The target was an HTH cro/C1-type domain-containing protein.

Target sequence: MAMKNSIRVQRAIKNITQAELASLVNVSRQTINTMESGKYIPSTVLSLKIAAIFGVSVEQVFELEEGD

Starting binder sequence: SNDDDEPATDEAYEILDLLDLAIIRMVLTGNGRAETLRMISEIDLSKLTKRQQRKVRKYHYYALANTPASYRRLLKMLLQ

Folding the sequences together gives this model.
């Protein structure tokens, strides 16, 4: 199931690179890159950590697509 | 170089990441087009895979066009 996400938009707002976000949530940069492309669905814990970094709710970052 | 089978380097990903962020800010604000075009002109394409080079060329084309349609295309590229 593909999940829509606004990670790139949120990173642009905070001016955070993929490498910086990866360091903050302790994953590889490649994991962030594949997540942004929709090829990797993060765990609940990882999703919550990412939302916390951006200071928003998890629903503001990740959205299930209808018809997925 | 073989873009179909060769993994991108960390440097290539960093280049594209900075460009993605610049494009997003340009589309969201309507500003920073000149800076974005300068960033594109400074990219050493030999550091990128052929797939990444195609992405950079598309970003360049749509940023140069600077029309509502071109910005819709940029958004589609970014909202994967």
């Amino acid at each position: 199931m593909a999940m829509k996400n606004s990670i790139r938009v949120q990173r642009a707002i905070k001016n955070i690179t993929q490498a910086e976000l990866a360091s903050l949530v302790n994953v590889s940069r490649q994991t962030i890159n594949t997540m942004e492309s929709g090829k990797y669905i993060p765990s609940t814990v990882l999703s919550l950590k990412i939302a916390a970094i951006f200071g928003v709710s998890v629903e503001q970052v990740f959205e299930l697509e209808e018809g997925d | 170089s073989n873009d179909d089978d060769e993994p991108a380097t960390d440097e290539a990903y960093e280049i594209l990441d900075l460009l993605d962020l610049a494009i997003i800010r340009m589309v969201l604000t309507g500003n920073g087009r000149a800076e974005t075009l300068r960033m594109i002109s400074e990219i050493d394409l030999s550091k990128l895979t052929k797939r990444q080079q195609r992405k950079v060329r598309k970003y360049h084309y749509y940023a140069l066009a600077n029309t509502p349609a071109s910005y819709r295309r940029l958004l589609k590229m970014l909202l994967q």

None of the binders described here was made or assayed; their structures and binding outcomes are all predictions.

## Mutant L21I

L21 lay in helix 1 of the starting binder, which had no reliable pose from which to read contacts. The L21I mutation was predicted to render the binder far more potent at binding the target. I21 rested against target A12 and T17, suggesting that a β-branched side chain fitted this patch better than its isomer. This mutant became the incumbent, the design to be mutated further.

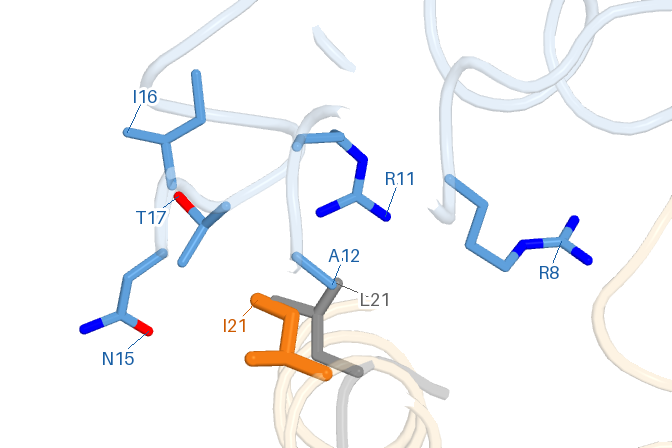
L21I near target R8, R11, A12, N15, I16 and T17, with the old side chain gray, the new one orange and target residues blue. Each close-up shows one of several predicted models, with close polar atoms joined by dashes; only those that persist from model to model count as bonds in the text.

## Mutant D17V

Binder D17, in helix 1, formed a salt bridge with target R11, touched T17 and Q18, and hydrogen-bonded to the Q18 backbone. In the D17V mutant, predicted recognition of the target was far poorer than in the incumbent. No dependable pose emerged, probably because valine can supply neither the charge nor the hydrogen bond.

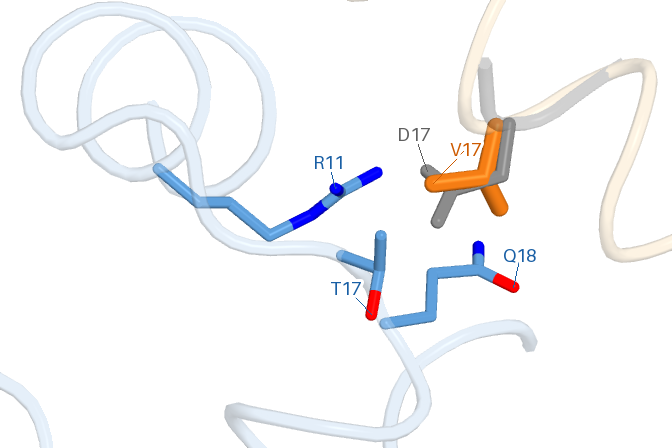
D17V laid onto the incumbent's pose, beside target R11, T17 and Q18.

## Mutant D17E

D17E lengthened the binder acid that engaged target R11, T17 and Q18 by one methylene group. Relative to the incumbent, it made the modelled interaction much weaker. The binder could not be placed with confidence although its charge was conserved, which suggested that the exact reach of the carboxylate mattered.

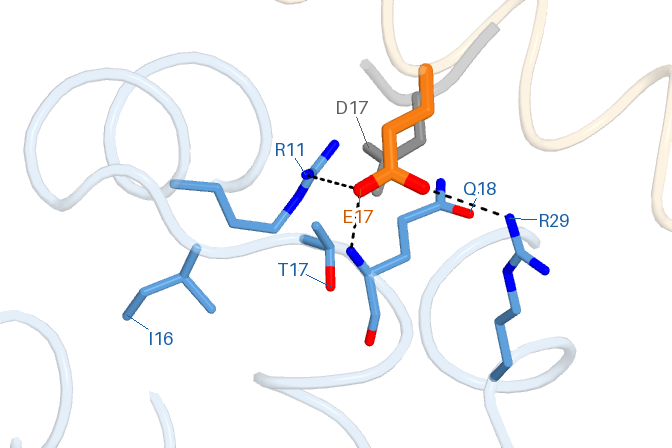
D17E with target R11, I16, T17, Q18 and R29.

## Mutant D10E

Binder D10, earlier in helix 1, formed a salt bridge with target R29. Introducing D10E gave an improvement in predicted binding. E10 made the same bridge, so the contacts alone did not explain the gain, although the longer side chain may have met the arginine more comfortably. The mutation was carried forward with L21I.

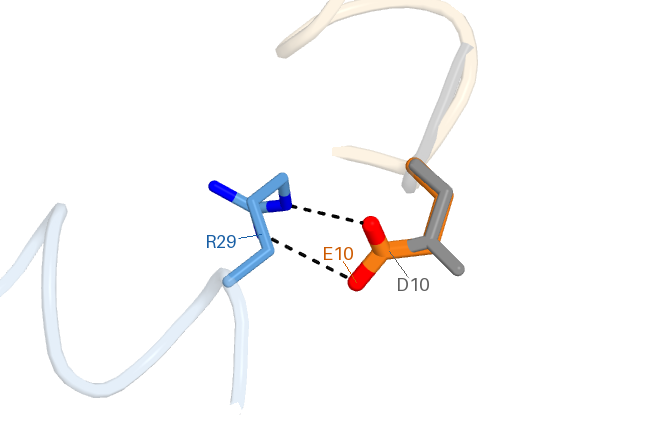
D10E beside target R29.

## Mutant Y13N

Y13, in binder helix 1, lay against target R29. For the Y13N mutant, the computed affinity declined sharply from that of the incumbent. N13 still touched R29, but a small neutral amide presumably could not replace an aromatic ring, which offers arginine a broad surface and a possible cation–π interaction.

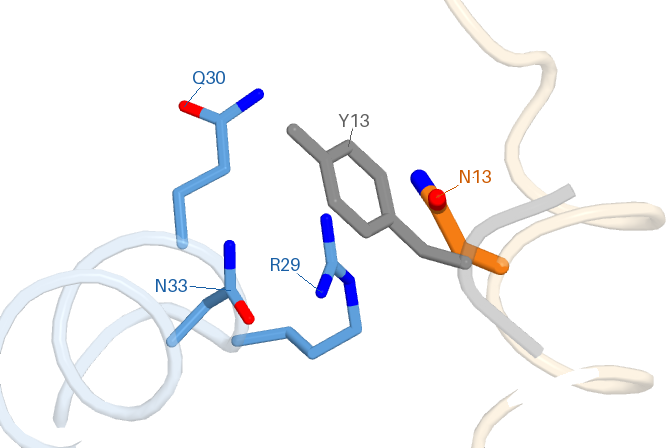
Y13N with target R29, Q30 and N33.

## Mutant R25Y

Binder R25, in helix 1, hydrogen-bonded to the backbone of target A12 and I13 and leaned against N15. Judged against the incumbent, the R25Y mutant's predicted hold on the target was far looser. No reliable pose was found. Arginine can donate hydrogen bonds to neighbouring backbone carbonyls at once, an arrangement that tyrosine probably could not reproduce.

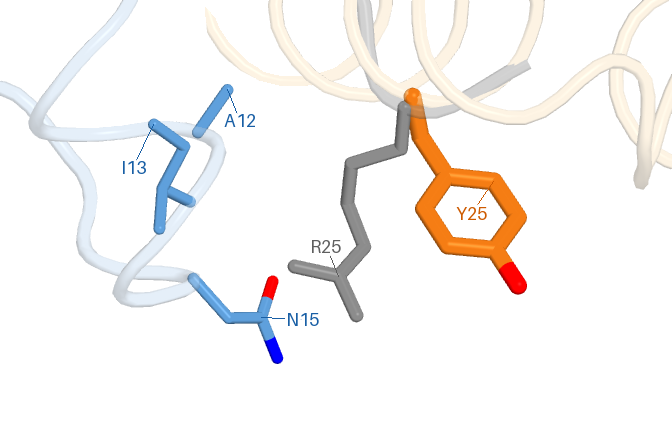
R25Y near target A12, I13 and N15.

## Mutant D17T

D17T put a small hydroxyl-bearing residue in place of the binder aspartate that paired with target R11 and the Q18 backbone. The mutation was expected to leave the binder far less potent at binding than the incumbent. Its placement on the target became uncertain, implying that polarity without negative charge was insufficient here.

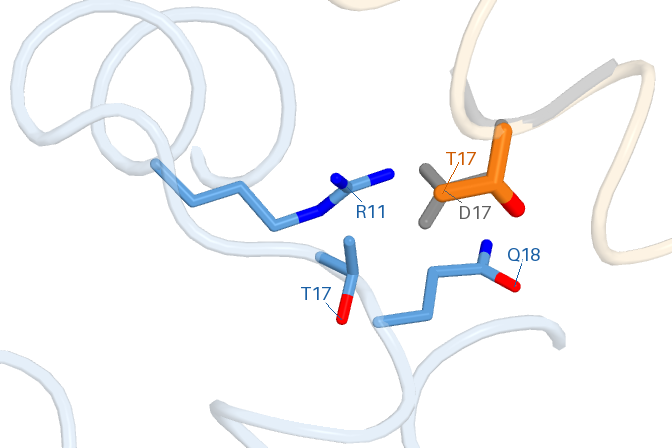
D17T superimposed on the incumbent's pose, with target R11, T17 and Q18.

## Mutant Y13D

Y13D exchanged the binder ring lying against target R29 for a short acid. In this mutant, predicted recognition of the target was essentially intact. D13 touched R29 and formed a salt bridge with it, while target R8 lost its packing with binder D20 and its backbone hydrogen bond with binder L78. The new charge pair may have offset the losses. The incumbent was retained.

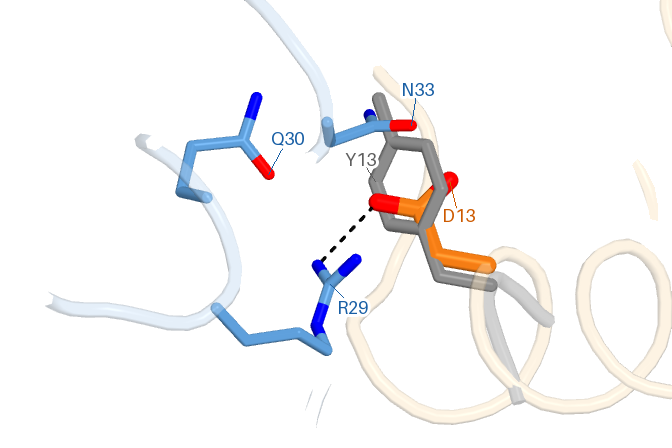
Y13D beside target R29, Q30 and N33.

## Mutant Y13E

Y13E placed a longer acid where the binder tyrosine met target R29. Relative to the incumbent, it made the computed interaction neither appreciably stronger nor weaker. E13 both touched R29 and bridged to its charge, and binder L79 gained contact with target V9. Electrostatic attraction again appeared to compensate for the ring, but the mutation was not carried forward.

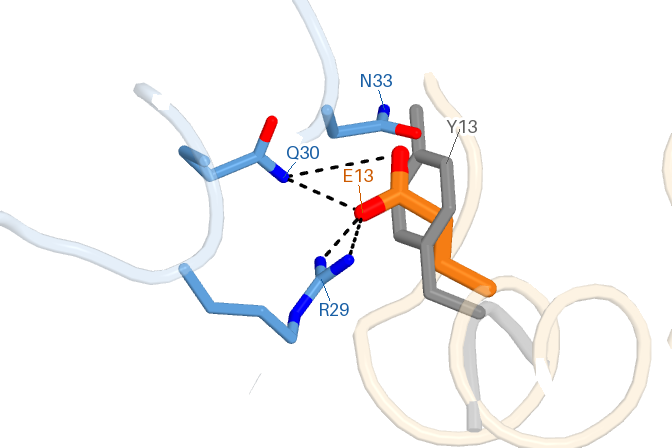
Y13E near target R29, Q30 and N33.

## Mutant L78A

Binder L78, in helix 4, hydrogen-bonded through its backbone to target R8. Introducing L78A brought an improvement in modelled binding. A78 kept that bond, which did not require a leucine side chain. Binder L79 gained contact with target V9, whereas binder D20, I24 and L28 lost packing against target R8, V9 and I13, respectively. The smaller residue may have let helix 4 settle differently, although these contacts did not clearly account for the gain. L78A joined L21I and D10E in the incumbent.

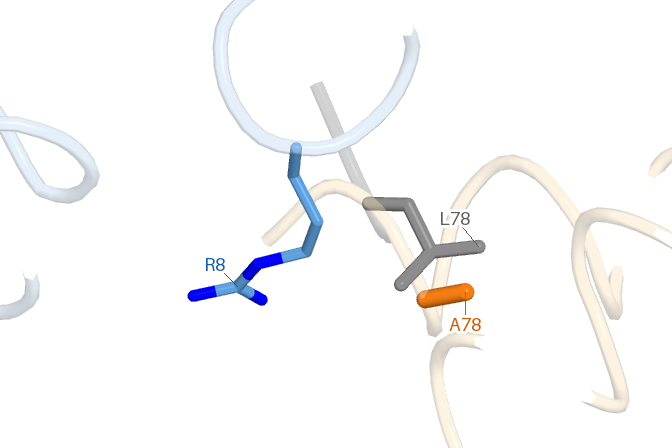
L78A beside target R8.

## Mutant Y13L

Y13L substituted an aliphatic side chain for the binder ring next to target R29. For this mutant, the predicted affinity declined relative to the new incumbent. L13 remained against R29, so hydrophobic contact seemed only a partial substitute for an aromatic face or a negative charge.

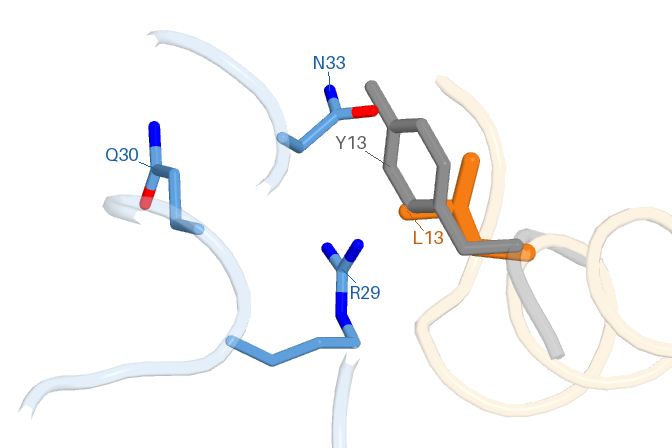
Y13L with target R29, Q30 and N33.

## Mutant D17M

D17M introduced a flexible nonpolar side chain where the binder aspartate met target R11, T17 and Q18. Judged against the incumbent, the mutant's computed hold on the target was much looser. It yielded no trustworthy pose. Together with valine, glutamate and threonine, methionine pointed to a need for both negative charge and short reach.

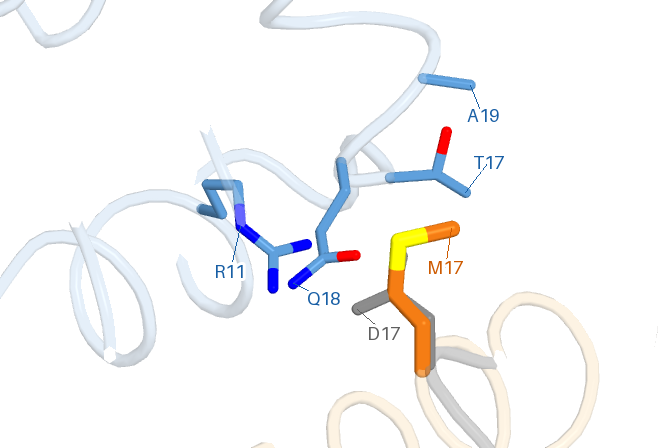
D17M laid onto the incumbent's pose, with target R11, T17, Q18 and A19.

## Mutant L79P

Binder L79, in helix 4, sat against target V9. L79P was predicted to render the binder less potent at binding than the incumbent. P79 only grazed target R8 and E36, although binder D20, I24 and L28 regained their packing with target R8, V9 and I13. Loss of the leucine contact, or distortion of the helix end by proline, may have outweighed that recovery.

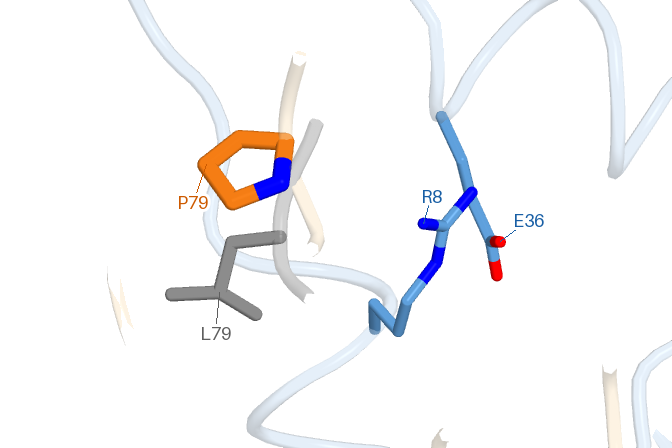
L79P with the old binder laid onto the new pose, near target R8 and E36.

## Mutant I24Y

I24, in binder helix 1, contacted target R8 and A12. In the I24Y mutant, modelled recognition of the target was far poorer. Y24 retained only the A12 contact; binder R25 lost its packing against target A12, and binder L18 came to touch target T17. The ring was possibly too bulky for this site and disturbed its neighbour.

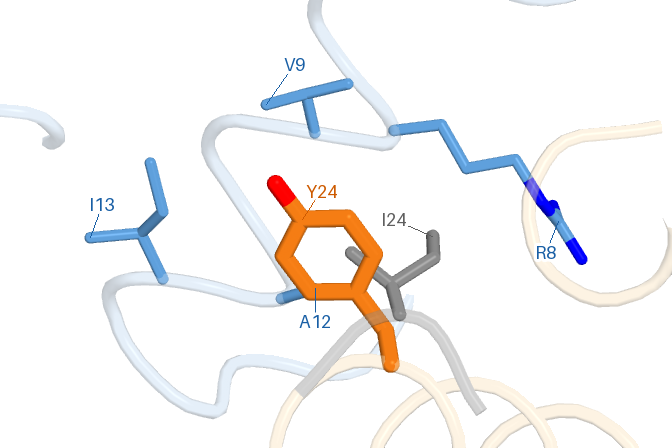
I24Y among target R8, V9, A12 and I13.

## Mutant I21N

I21N replaced the binder isoleucine resting on target A12 and T17 with a polar amide. Relative to the incumbent, it made the predicted interaction weaker. N21 nevertheless still touched A12 and hydrogen-bonded to target R8, N15 and the I16 backbone. Binder E10 gained packing with target R29, as did binder E14 and L18 with target T17, while binder L79 lost target V9. The added hydrogen bonds may not have repaid the cost of desolvating the amide and giving up isoleucine's fit.

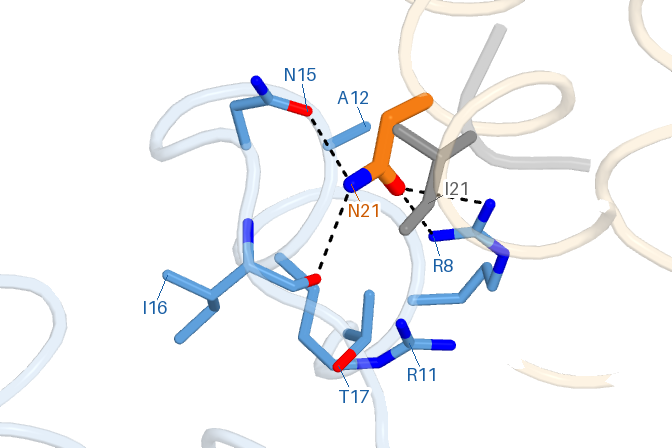
I21N with target R8, R11, A12, N15, I16 and T17.

## Mutant Y13R

Binder Y13 still lay against target R29 in the incumbent. Introducing Y13R produced a large decline in predicted binding. R13 kept the contact but brought two positive charges together, and binder L18 gained contact with target T17. Repulsion was the likely cause, consistent with the tolerance of both acids at this position.

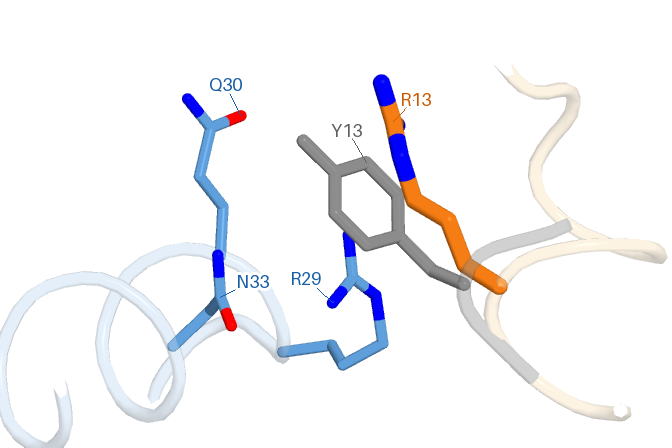
Y13R beside target R29, Q30 and N33.

## Mutant D20E

Binder D20, in helix 1, formed a salt bridge with target R8. For the D20E mutant, the computed affinity held roughly steady. E20 made only marginal contact with R8, but binder K55, in helix 3, also ceased to lie near that arginine. The lost attraction and the relieved repulsion may have cancelled. The incumbent kept D20.

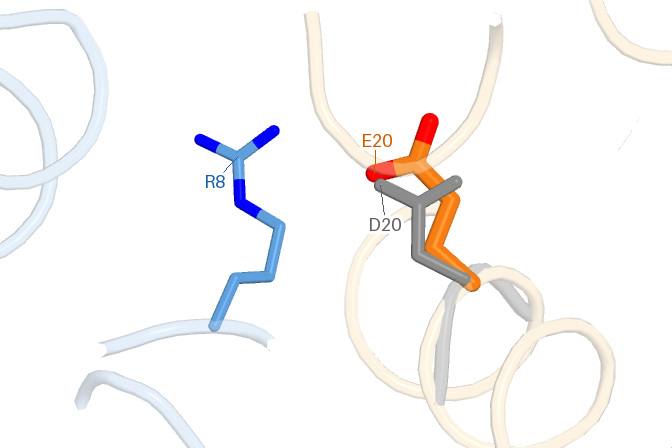
D20E near target R8.

## Mutant R25H

In the incumbent, R25 hydrogen-bonded to the backbone of target A12 and I13 and lay against A12 and N15. Judged against that design, the R25H mutant's predicted hold on the target was far looser. H25 scarcely reached A12, while binder L18 gained contact with target T17. Like tyrosine, histidine probably lacked the reach and donor geometry needed for those backbone bonds.

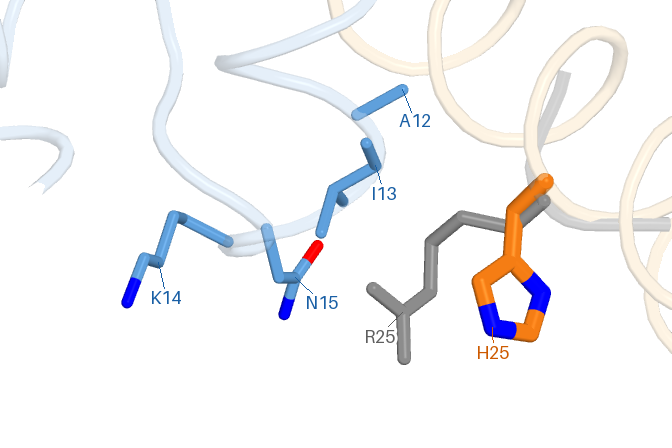
R25H with target A12, I13, K14 and N15.

## The final design and the target's preferences

The best design overall carried D10E, L21I and L78A. It was predicted to bind far better than the starting binder, and its interface was modelled with confidence.

Final binder sequence: SNDDDEPATEEAYEILDLLDIAIIRMVLTGNGRAETLRMISEIDLSKLTKRQQRKVRKYHYYALANTPASYRRLLKMALQ

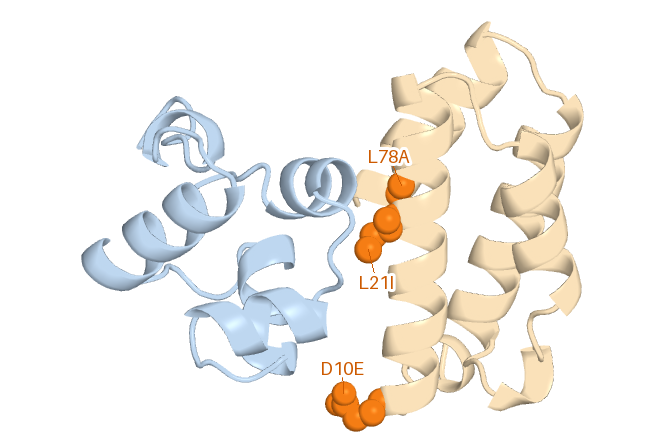
The whole final complex, with the target pale blue, the binder pale orange and side chains that differ from the start as orange spheres.

The predictions favored a binder whose helix 1 met the target's arginines with acids and covered the area around target A12 with compact hydrophobic residues. Binder position 17 called for aspartate, which engaged target R11 and the Q18 backbone, and position 25 for arginine, which reached the backbone of target A12 and I13; every replacement tried at either was strongly disfavored. Between them, isoleucine was preferred to leucine or asparagine at binder position 21, and to bulky tyrosine at position 24.

Facing target R29, the predictions favored glutamate over aspartate at binder position 10, and tyrosine or either acid at position 13, where leucine and especially asparagine and arginine were best avoided. Either acid served at binder position 20, near target R8. In binder helix 4, alanine was preferred to leucine at position 78, whose backbone bonded to target R8, and leucine, lying against target V9, was preferred to proline at position 79.